The target is the PH domain of Src kinase-associated phosphoprotein 1 from Takifugu rubripes.

Target sequence: NVLKQGYLEKKRKDHSFFGSEWQKRWCVLNNLVFYYFGSDKDKQQKGSFYISDYSVQLVTNLRKDSRKTSCFEFFAPGRRPFQFTAGSPQEAKEWVDQIKIVLR

Starting antibody Fv, numbered sequentially along each chain: VH: QVQLVQSGAEVKKPGSSVKVSCKASGYTFTKSAISWVRQAPGQGLEYLGIINPKDGKTNYNEKFKGRVTITADKSTSTAYMELSSLRSEDTAVYYCARGELDKDGYPLGFDVWGQGTMVTVSS VL: DVVMTQSPLSLPVTLGQPASISCRSSQSVVYDEGETLLYWFQQRPGQSPRRLIYKASNRASGVPDRFSGSGSGTDFTLKISRVEAEDVGVYYCMQTGYIEATFGQGTKLEIK

Predicted complex (target, then binder):
């Protein structure tokens, strides 16, 4: 059951020197699993994680440009964070709100 | 057609510096990294460093301890490598190479190489 | 630094026979999202290097299908199914972690 989907930029885990720190990803929230793909045409996911393992929040410290208010993250102690930039602050809030509803 | 054309061969004395140019054509210069690799006669390939022409960020092989400087000129689509305090051991062919990324931002390796520039260091 | 070790360093091969070159890294070259940043190059006598394989197993454009790459983690192989006269040269593996690149020592392929 797909609850929300759309393009986001996902922050790279390890490598920001020459590539963009941010990778365009087609993201799909299906029940409690957050999937991300290279494009909306790709059959194979690039990865996924259970959102129940995380908290989610809006953040302003991941970018220095005009999109710094359009970011959110999944975070948990001792776990790799997953960090995203949406197309606008409103879109970021919509993602966070939907994820919080599912996590209740 | 993507092409990297390097400056001509140089003969240098120990203690001097050399600056090799690498002119790019056939693609958007600021969208790909340029790396420098050398090859001493009869020896293997040795990485020197890399530049992102968009913002000028560089990284260098620690072995060269500040003797190498890589720059890029966006207006002429040209990268430069300068090696200072030359020694006879620096005699080598110096190559520039383009480092493309795939659509997901992962390196595709050095897909285009310049023709090489022979630098001979002798007294 | 990541150290790349090739074997053999010298590889005499009879025309038409297979060839296999090993490359081992001192640490994993598998990066984010499972990407394996391992590459193979061919350098024919007197020429600049030419990319053969990117990301361990993907053949570059214009490279004959007799060349294949395989492996994962730290252990990689370049295979030539039937060696041709034009395959004479030195073969290098390379890893790159976006910041630096490290080459193997090279494997000189010769026709015996």
């Amino acid at each position: 059951n797909v609850l929300k989907q759309g393009y986001l930029e996902k922050k790279r885990k390890d490598h920001s020197f020459f590539g963009s720190e941010w990778q365009k990803r087609w993201c799909v929230l299906n029940n409690l699993v957050f999937y991300y793909f290279g494009s909306d045409k790709d059959k194979q996911q690039k990865g996924s994680f259970y959102i129940s393992d995380y908290s989610v929040q809006l953040v302003t410290n991941l970018r220095k440009d005009s999109r710094k208010t359009s970011c959110f993250e999944f975070f948990a102690p001792g776990r790799r964070p997953f960090q995203f930039t949406a197309g606008s602050p409103q879109e970021a809030k919509e993602w966070v709100d939907q994820i919080k509803i599912v996590l209740r | 057609q993507v092409q990297l054309v390097q400056s001509g061969a140089e003969v240098k004395k120990p203690g001097s510096s050399v600056k090799v140019s690498c002119k790019a054509s056939g693609y958007t210069f600021t969208k790909s990294a340029i790396s420098w690799v050398r090859q001493a006669p009869g020896q293997g390939l040795e990485y020197l460093g890399i530049i992102n022409p968009k913002d000028g960020k560089t990284n260098y092989n620690e072995k060269f301890k500040g003797r190498v400087t890589i720059t890029a000129d966006k207006s002429t689509s040209t990268a430069y490598m300068e090696l200072s305090s030359l020694r006879s051991e620096d005699t080598a062919v110096y190559y520039c190479a383009r480092g493309e990324l795939d659509k997901d931002g992962y390196p595709l390796g050095f897909d285009v190489w310049g023709q090489g520039t022979m630098v001979t260091v002798s007294s | 630094d990541v150290v790349m070790t090739q074997s053999p360093l010298s590889l005499p091969v009879t025309l038409g026979q297979p060839a296999s070159i090993s490359c081992r890294s001192s640490q994993s070259v598998v990066y984010d999202e499972g990407e394996t940043l391992l590459y193979w190059f061919q350098q024919r006598p007197g020429q600049s290097p030419r990319r053969l394989i990117y990301k361990a197993s993907n053949r570059a454009s214009g490279v004959p299908d007799r060349f294949s790459g395989s492996g994962s983690g730290t252990d990689f192989t370049l295979k030539i199914s039937r060696v041709e006269a034009e395959d004479v040269g030195v073969y290098y593996c390379m890893q790159t972690g976006y910041i630096e690149a490290t080459f193997g020592q090279g494997t000189k392929l010769e026709i015996k």

All structures and binding outcomes here are computed predictions, with no measurements behind them.

## Mutant 1

Light Asp32→Glu is predicted to bind more weakly than the starting design, which remains the incumbent. In CDR-L1, the aspartate forms a salt bridge with target Arg80, lies against target Lys13 and hydrogen-bonds to its backbone. Glutamate keeps the charge but yields no reliable pose, suggesting that length matters in this background.

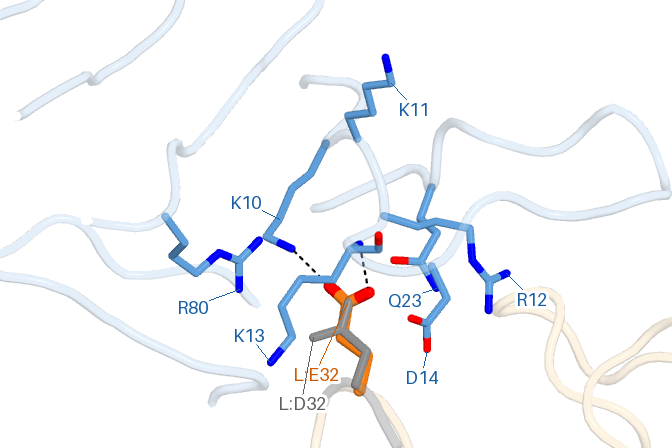
Light Asp32→Glu, with the old side chain gray, the new one orange and target residues, including Lys13 and Arg80, blue. Here and below, any dashes link polar atoms that lie close in one sampled model; the text goes by what most predictions agree on, which may be fewer bonds.

## Mutant 2

Weaker binding is predicted for light Asp32→Ile/Glu33→Asp. Light Glu33 pairs with target Lys10 and Arg25 and rests against target Tyr36. The mutant cannot be placed with confidence, but removing one carboxylate and shortening its neighbor plausibly suits this basic surface poorly.

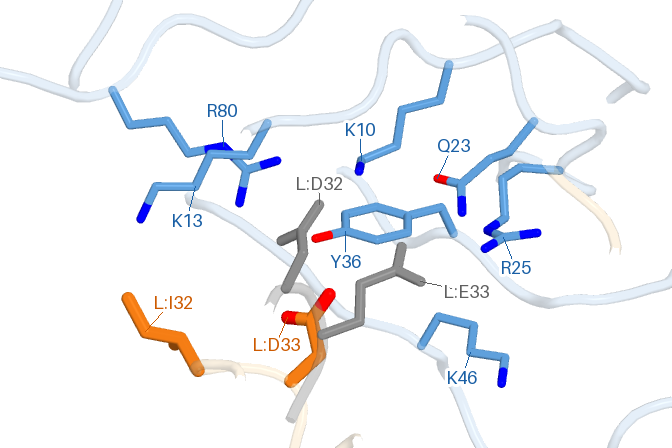
Light Asp32→Ile/Glu33→Asp, overlaid on the incumbent's pose, with target Lys10, Lys13, Arg25 and Arg80.

## Mutant 3

Light Ile99→Tyr is expected to bind more weakly. This CDR-L3 isoleucine has no persistent target contact, and the mutant's pose is uncertain, so contacts do not explain the result.

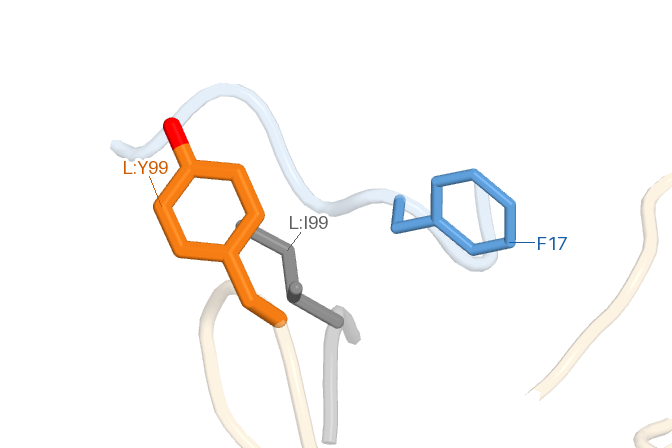
Light Ile99→Tyr, with target Phe17.

## Mutant 4

With heavy Tyr106→His/light Gly97→Glu, predicted binding weakens. The CDR-H3 tyrosine grazes target Arg12, Gln23 and Arg25, while the glycine makes no lasting contact. A smaller ring or a crowded CDR-L3 could be responsible, but no dependable pose emerges.

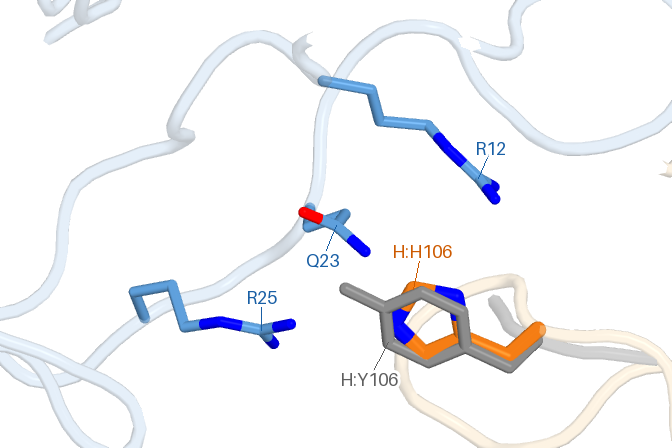
Heavy Tyr106→His, overlaid on the incumbent's pose, with target Arg12, Gln23 and Arg25.

## Mutant 5

Light Asp32→Tyr is predicted to bind more weakly. The ring's position is unresolved, but a neutral side chain cannot keep the salt bridge to target Arg80, a likely cost.

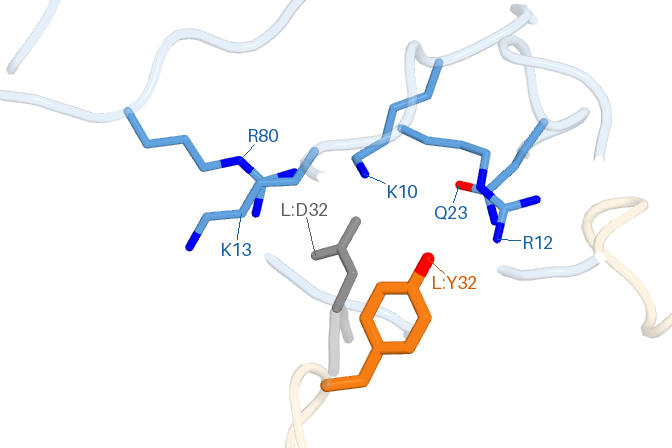
Light Asp32→Tyr, overlaid on the incumbent's pose, with target Lys13 and Arg80.

## Mutant 6

Heavy Asn59→Tyr/light Glu33→Tyr lowers predicted affinity. The CDR-H2 asparagine lies against target Phe17, and the glutamate pairs with target Lys10 and Arg25. Neither tyrosine is reliably placed; lost charge is a plausible cause, though added bulk may contribute.

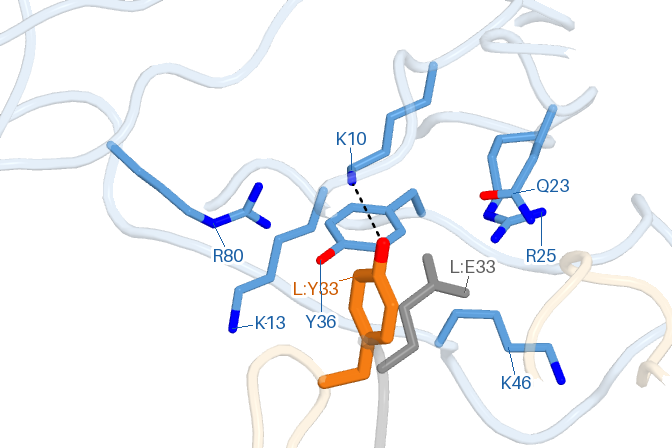
Light Glu33→Tyr, with target Lys10, Arg25 and Tyr36.

## Mutant 7

For heavy Asn52→Gln/light Tyr31→Asn, the prediction is weaker binding. Heavy Asn52 only brushes target Phe17 and Phe18, and light Tyr31 has no consistent partner on the target. With the mutant's pose unsettled, these contacts offer little explanation.

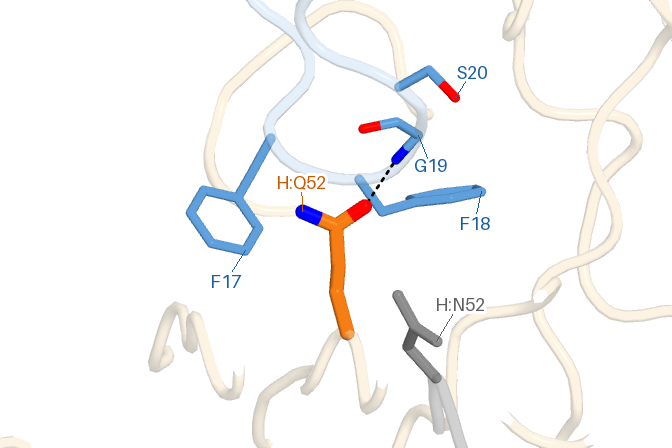
Heavy Asn52→Gln, with target Phe17, Phe18 and Gly19.

## Mutant 8

Light Glu33→Gly is modelled as binding more weakly. No clear pose results, but glycine can neither pair with target Lys10 and Arg25 nor cover target Tyr36. This single substitution suggests that the glutamate side chain matters in its own right.

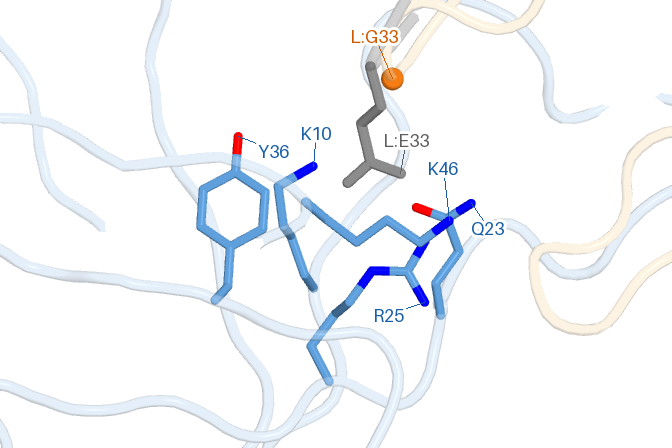
Light Glu33→Gly, overlaid on the incumbent's pose, with target Lys10, Arg25 and Tyr36.

## Mutant 9

Heavy Asn52→Arg/heavy Pro53→Ala/light Tyr31→Thr is predicted to bind more weakly. Of the original residues, only the asparagine reaches the target, and marginally. Losing proline might loosen CDR-H2, but the pose is uncertain and the three effects cannot be separated.

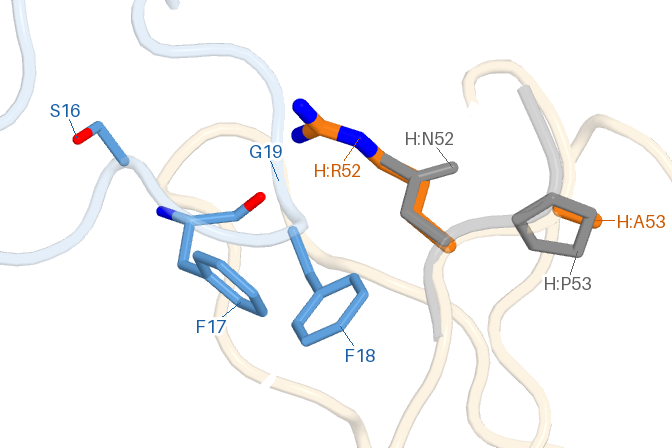
Heavy Asn52→Arg/Pro53→Ala, overlaid on the incumbent's pose, with target Phe17, Phe18 and Gly19.

## Mutant 10

Heavy Asn59→Pro is predicted to bind more tightly and becomes the incumbent. Proline keeps the contact with target Phe17, offering it a nonpolar ring. Heavy Phe110 and light Thr96 now meet target Phe18, and heavy Leu101 reaches target Gly19. Meanwhile, heavy Ala33 leaves target Phe18, and target Arg12 loses its hydrogen bond with heavy Gly105 and its contact with light Tyr98. The gain may reflect a reseating of the target's aromatic loop.

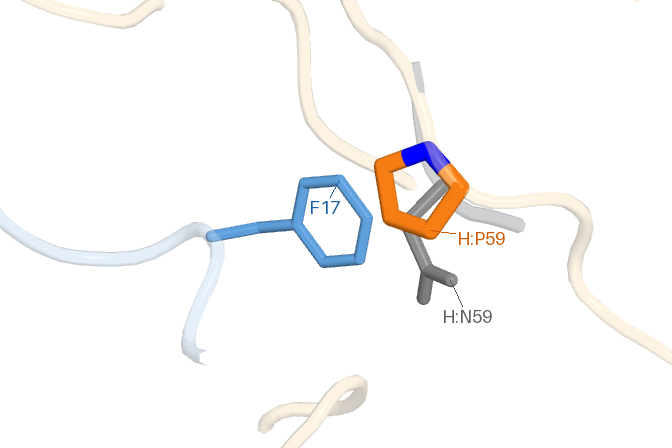
Heavy Asn59→Pro, with the previous binder overlaid on the new pose beside target Phe17.

## Mutant 11

Much weaker binding is predicted for light Tyr31→Lys/Asp32→Tyr/Glu33→Phe. In the incumbent, these positions respectively skim target Asp14, hold target Lys13, and pair with target Lys10 and Arg25. The mutant lacks a trustworthy pose, probably because it loses two acids and adds a base opposite a positive surface.

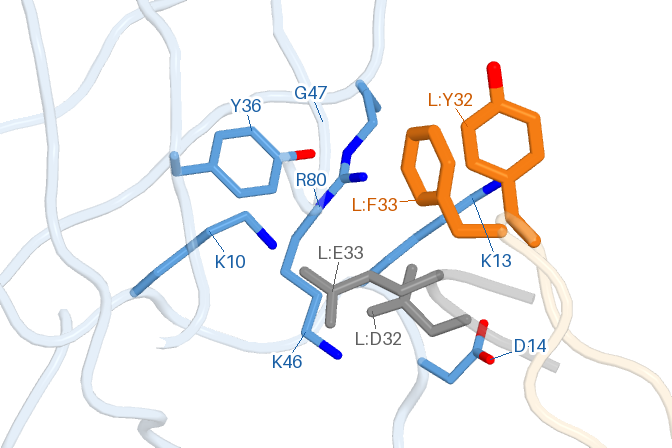
Light Asp32→Tyr/Glu33→Phe, overlaid on the incumbent's pose, with target Lys10, Lys13 and Tyr36.

## Mutant 12

Heavy Asp111→Thr/light Tyr31→Thr/light Gly97→Ala tightens predicted binding, and all three substitutions are carried forward. Heavy position 111 still makes no stable contact, light position 31 still skims target Asp14, and light position 97 shifts its faint contact from target Ser16 to Asp14 and His15. Light Asp32 loses its hydrogen bond to the target Lys13 backbone. These changes do not account for the gain.

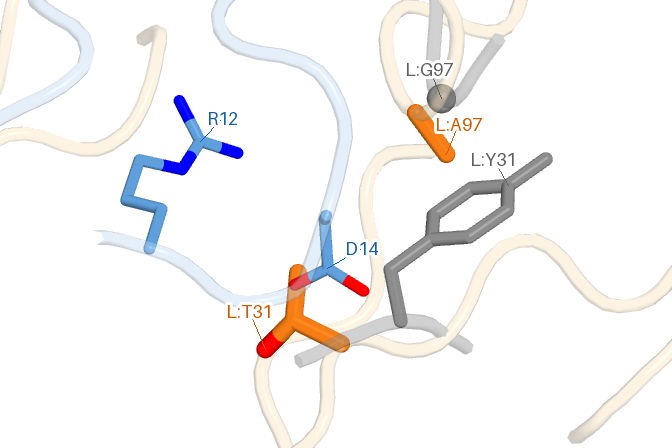
Light Tyr31→Thr/Gly97→Ala, with target Arg12 and Asp14.

## Mutant 13

Heavy Ile50→Met/Leu101→Ser/Gly105→Tyr is expected to bind far more weakly. The isoleucine and leucine both lie against target Phe18, while the glycine grazes target Arg12 and Gln23. Without a reliable pose, disrupted hydrophobic packing and crowding by tyrosine both remain possible.

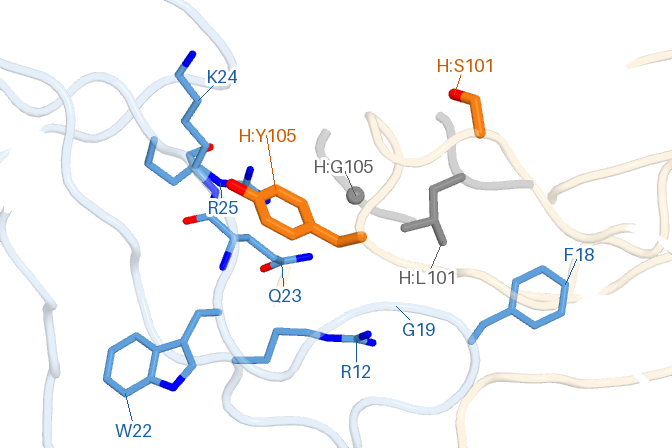
Heavy Leu101→Ser/Gly105→Tyr, overlaid on the incumbent's pose, with target Arg12, Phe18, Gly19 and Gln23.

## Mutant 14

With heavy Gly109→Pro, predicted affinity falls sharply. The glycine scarcely reaches target Phe18, so direct contact explains little. The mutant's placement is unresolved, but proline's restricted backbone may distort CDR-H3.

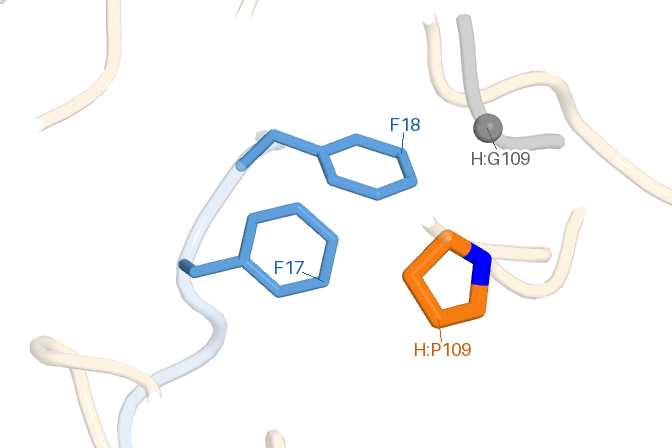
Heavy Gly109→Pro, with target Phe17 and Phe18.

## Mutant 15

Light Glu33→Ile is predicted to bind much more weakly. The glutamate bridges target Lys10 and Arg25 and rests against target Tyr36 and Lys46. Isoleucine gives no convincing pose, suggesting that nonpolar bulk cannot replace the carboxylate.

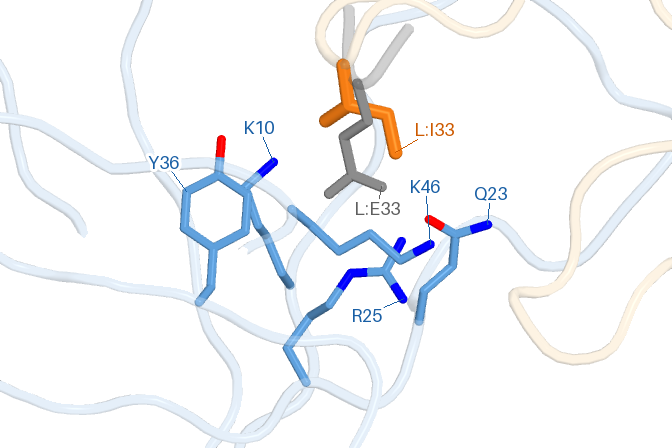
Light Glu33→Ile, with target Lys10, Arg25, Tyr36 and Lys46.

## Mutant 16

Heavy Tyr106→Leu greatly weakens computed binding. In the incumbent, the tyrosine lies against target Arg12. Leucine is not reliably placed and lacks the flat aromatic face that suits arginine, which may explain the loss.

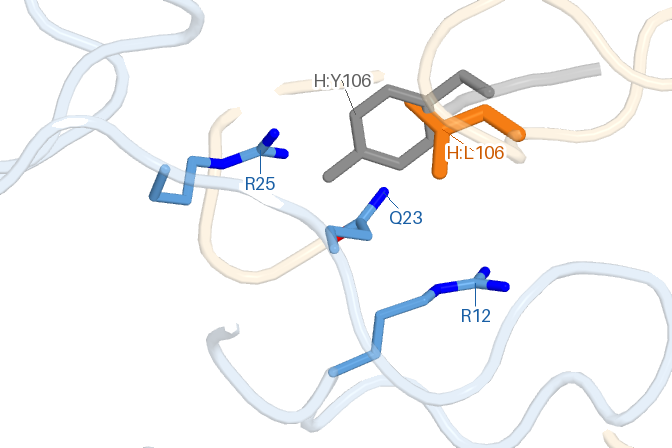
Heavy Tyr106→Leu, with target Arg12, Gln23 and Arg25.

## Mutant 17

Heavy Asn52→Arg/light Asp32→Glu is predicted to bind far more tightly and replaces the incumbent. Where the asparagine had no lasting contact, arginine lies along target Phe17 and hydrogen-bonds to the target Gly19 backbone. The glutamate retains contacts with target Lys13 and Arg80 while avoiding the aspartate's close approach to like-charged target Asp14. Heavy Gly105 gains a backbone hydrogen bond with target Ser20, although light Glu33 loses its bridge to target Lys10.

Both substitutions appear earlier with weaker predicted binding, the glutamate alone in mutant 1 and the arginine within mutant 9. Their value apparently depends on context, and neither can take sole credit.

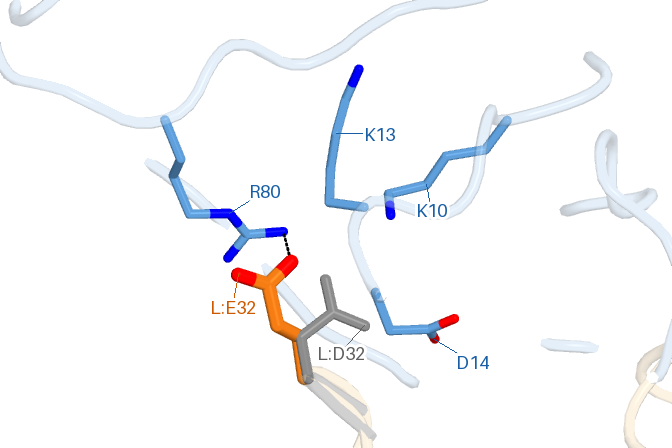
Light Asp32→Glu, with target Lys13, Asp14 and Arg80.

## Mutant 18

Far weaker binding is predicted for heavy Leu101→Glu/light Glu32→Ala. The leucine rests on target Gly19, and light Glu32 engages target Lys13 and Arg80. The pose is uncertain; a charge beside the hydrophobic loop, the missing salt bridge or both could be responsible.

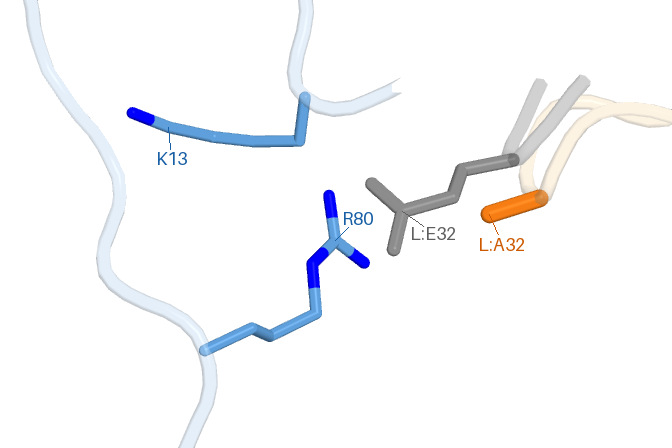
Light Glu32→Ala, overlaid on the incumbent's pose, with target Lys13 and Arg80.

## What the predictions favor

Mutant 17 ranks highest, with a confidently modelled interface and much tighter predicted binding than the starting design. It carries heavy Asn52→Arg/Asn59→Pro/Asp111→Thr and light Tyr31→Thr/Asp32→Glu/Gly97→Ala.

Final sequence: VH: QVQLVQSGAEVKKPGSSVKVSCKASGYTFTKSAISWVRQAPGQGLEYLGIIRPKDGKTPYNEKFKGRVTITADKSTSTAYMELSSLRSEDTAVYYCARGELDKDGYPLGFTVWGQGTMVTVSS VL: DVVMTQSPLSLPVTLGQPASISCRSSQSVVTEEGETLLYWFQQRPGQSPRRLIYKASNRASGVPDRFSGSGSGTDFTLKISRVEAEDVGVYYCMQTAYIEATFGQGTKLEIK

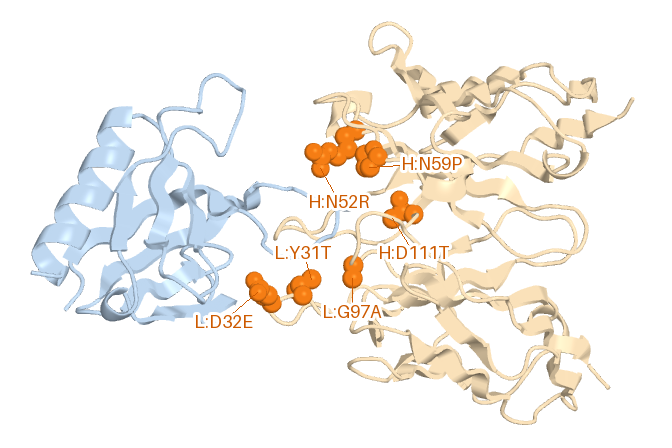
The final complex, with the target pale blue, the binder pale orange and side chains that differ from the start as orange spheres.

The predictions favor a largely nonpolar cradle for the target's aromatic loop. Heavy Ile50, Arg52, Lys57 and Pro59 surround target Phe17, while heavy Tyr47, Ile50, Pro107 and Phe110 join light Thr96 and Ala101 around target Phe18. At target Gly19, heavy Leu101 supplies packing and heavy Arg52 a long hydrogen-bond donor. Tyrosine is preferred at heavy position 106, against target Arg12.

They also favor acids facing the target's basic residues: light Glu32 for Arg80, light Glu33 for Arg25, and light Glu35 and heavy Asp104 for Lys46. The last two rest on modelled contacts alone, and the preferred acid length at light position 32 appears to depend on the surrounding sequence. The clearest changes to avoid are neutral residues at light positions 32 and 33, leucine at heavy 106 and proline at heavy 109. Polar or charged replacements for heavy Leu101 also look unfavorable, though they appear only alongside other substitutions.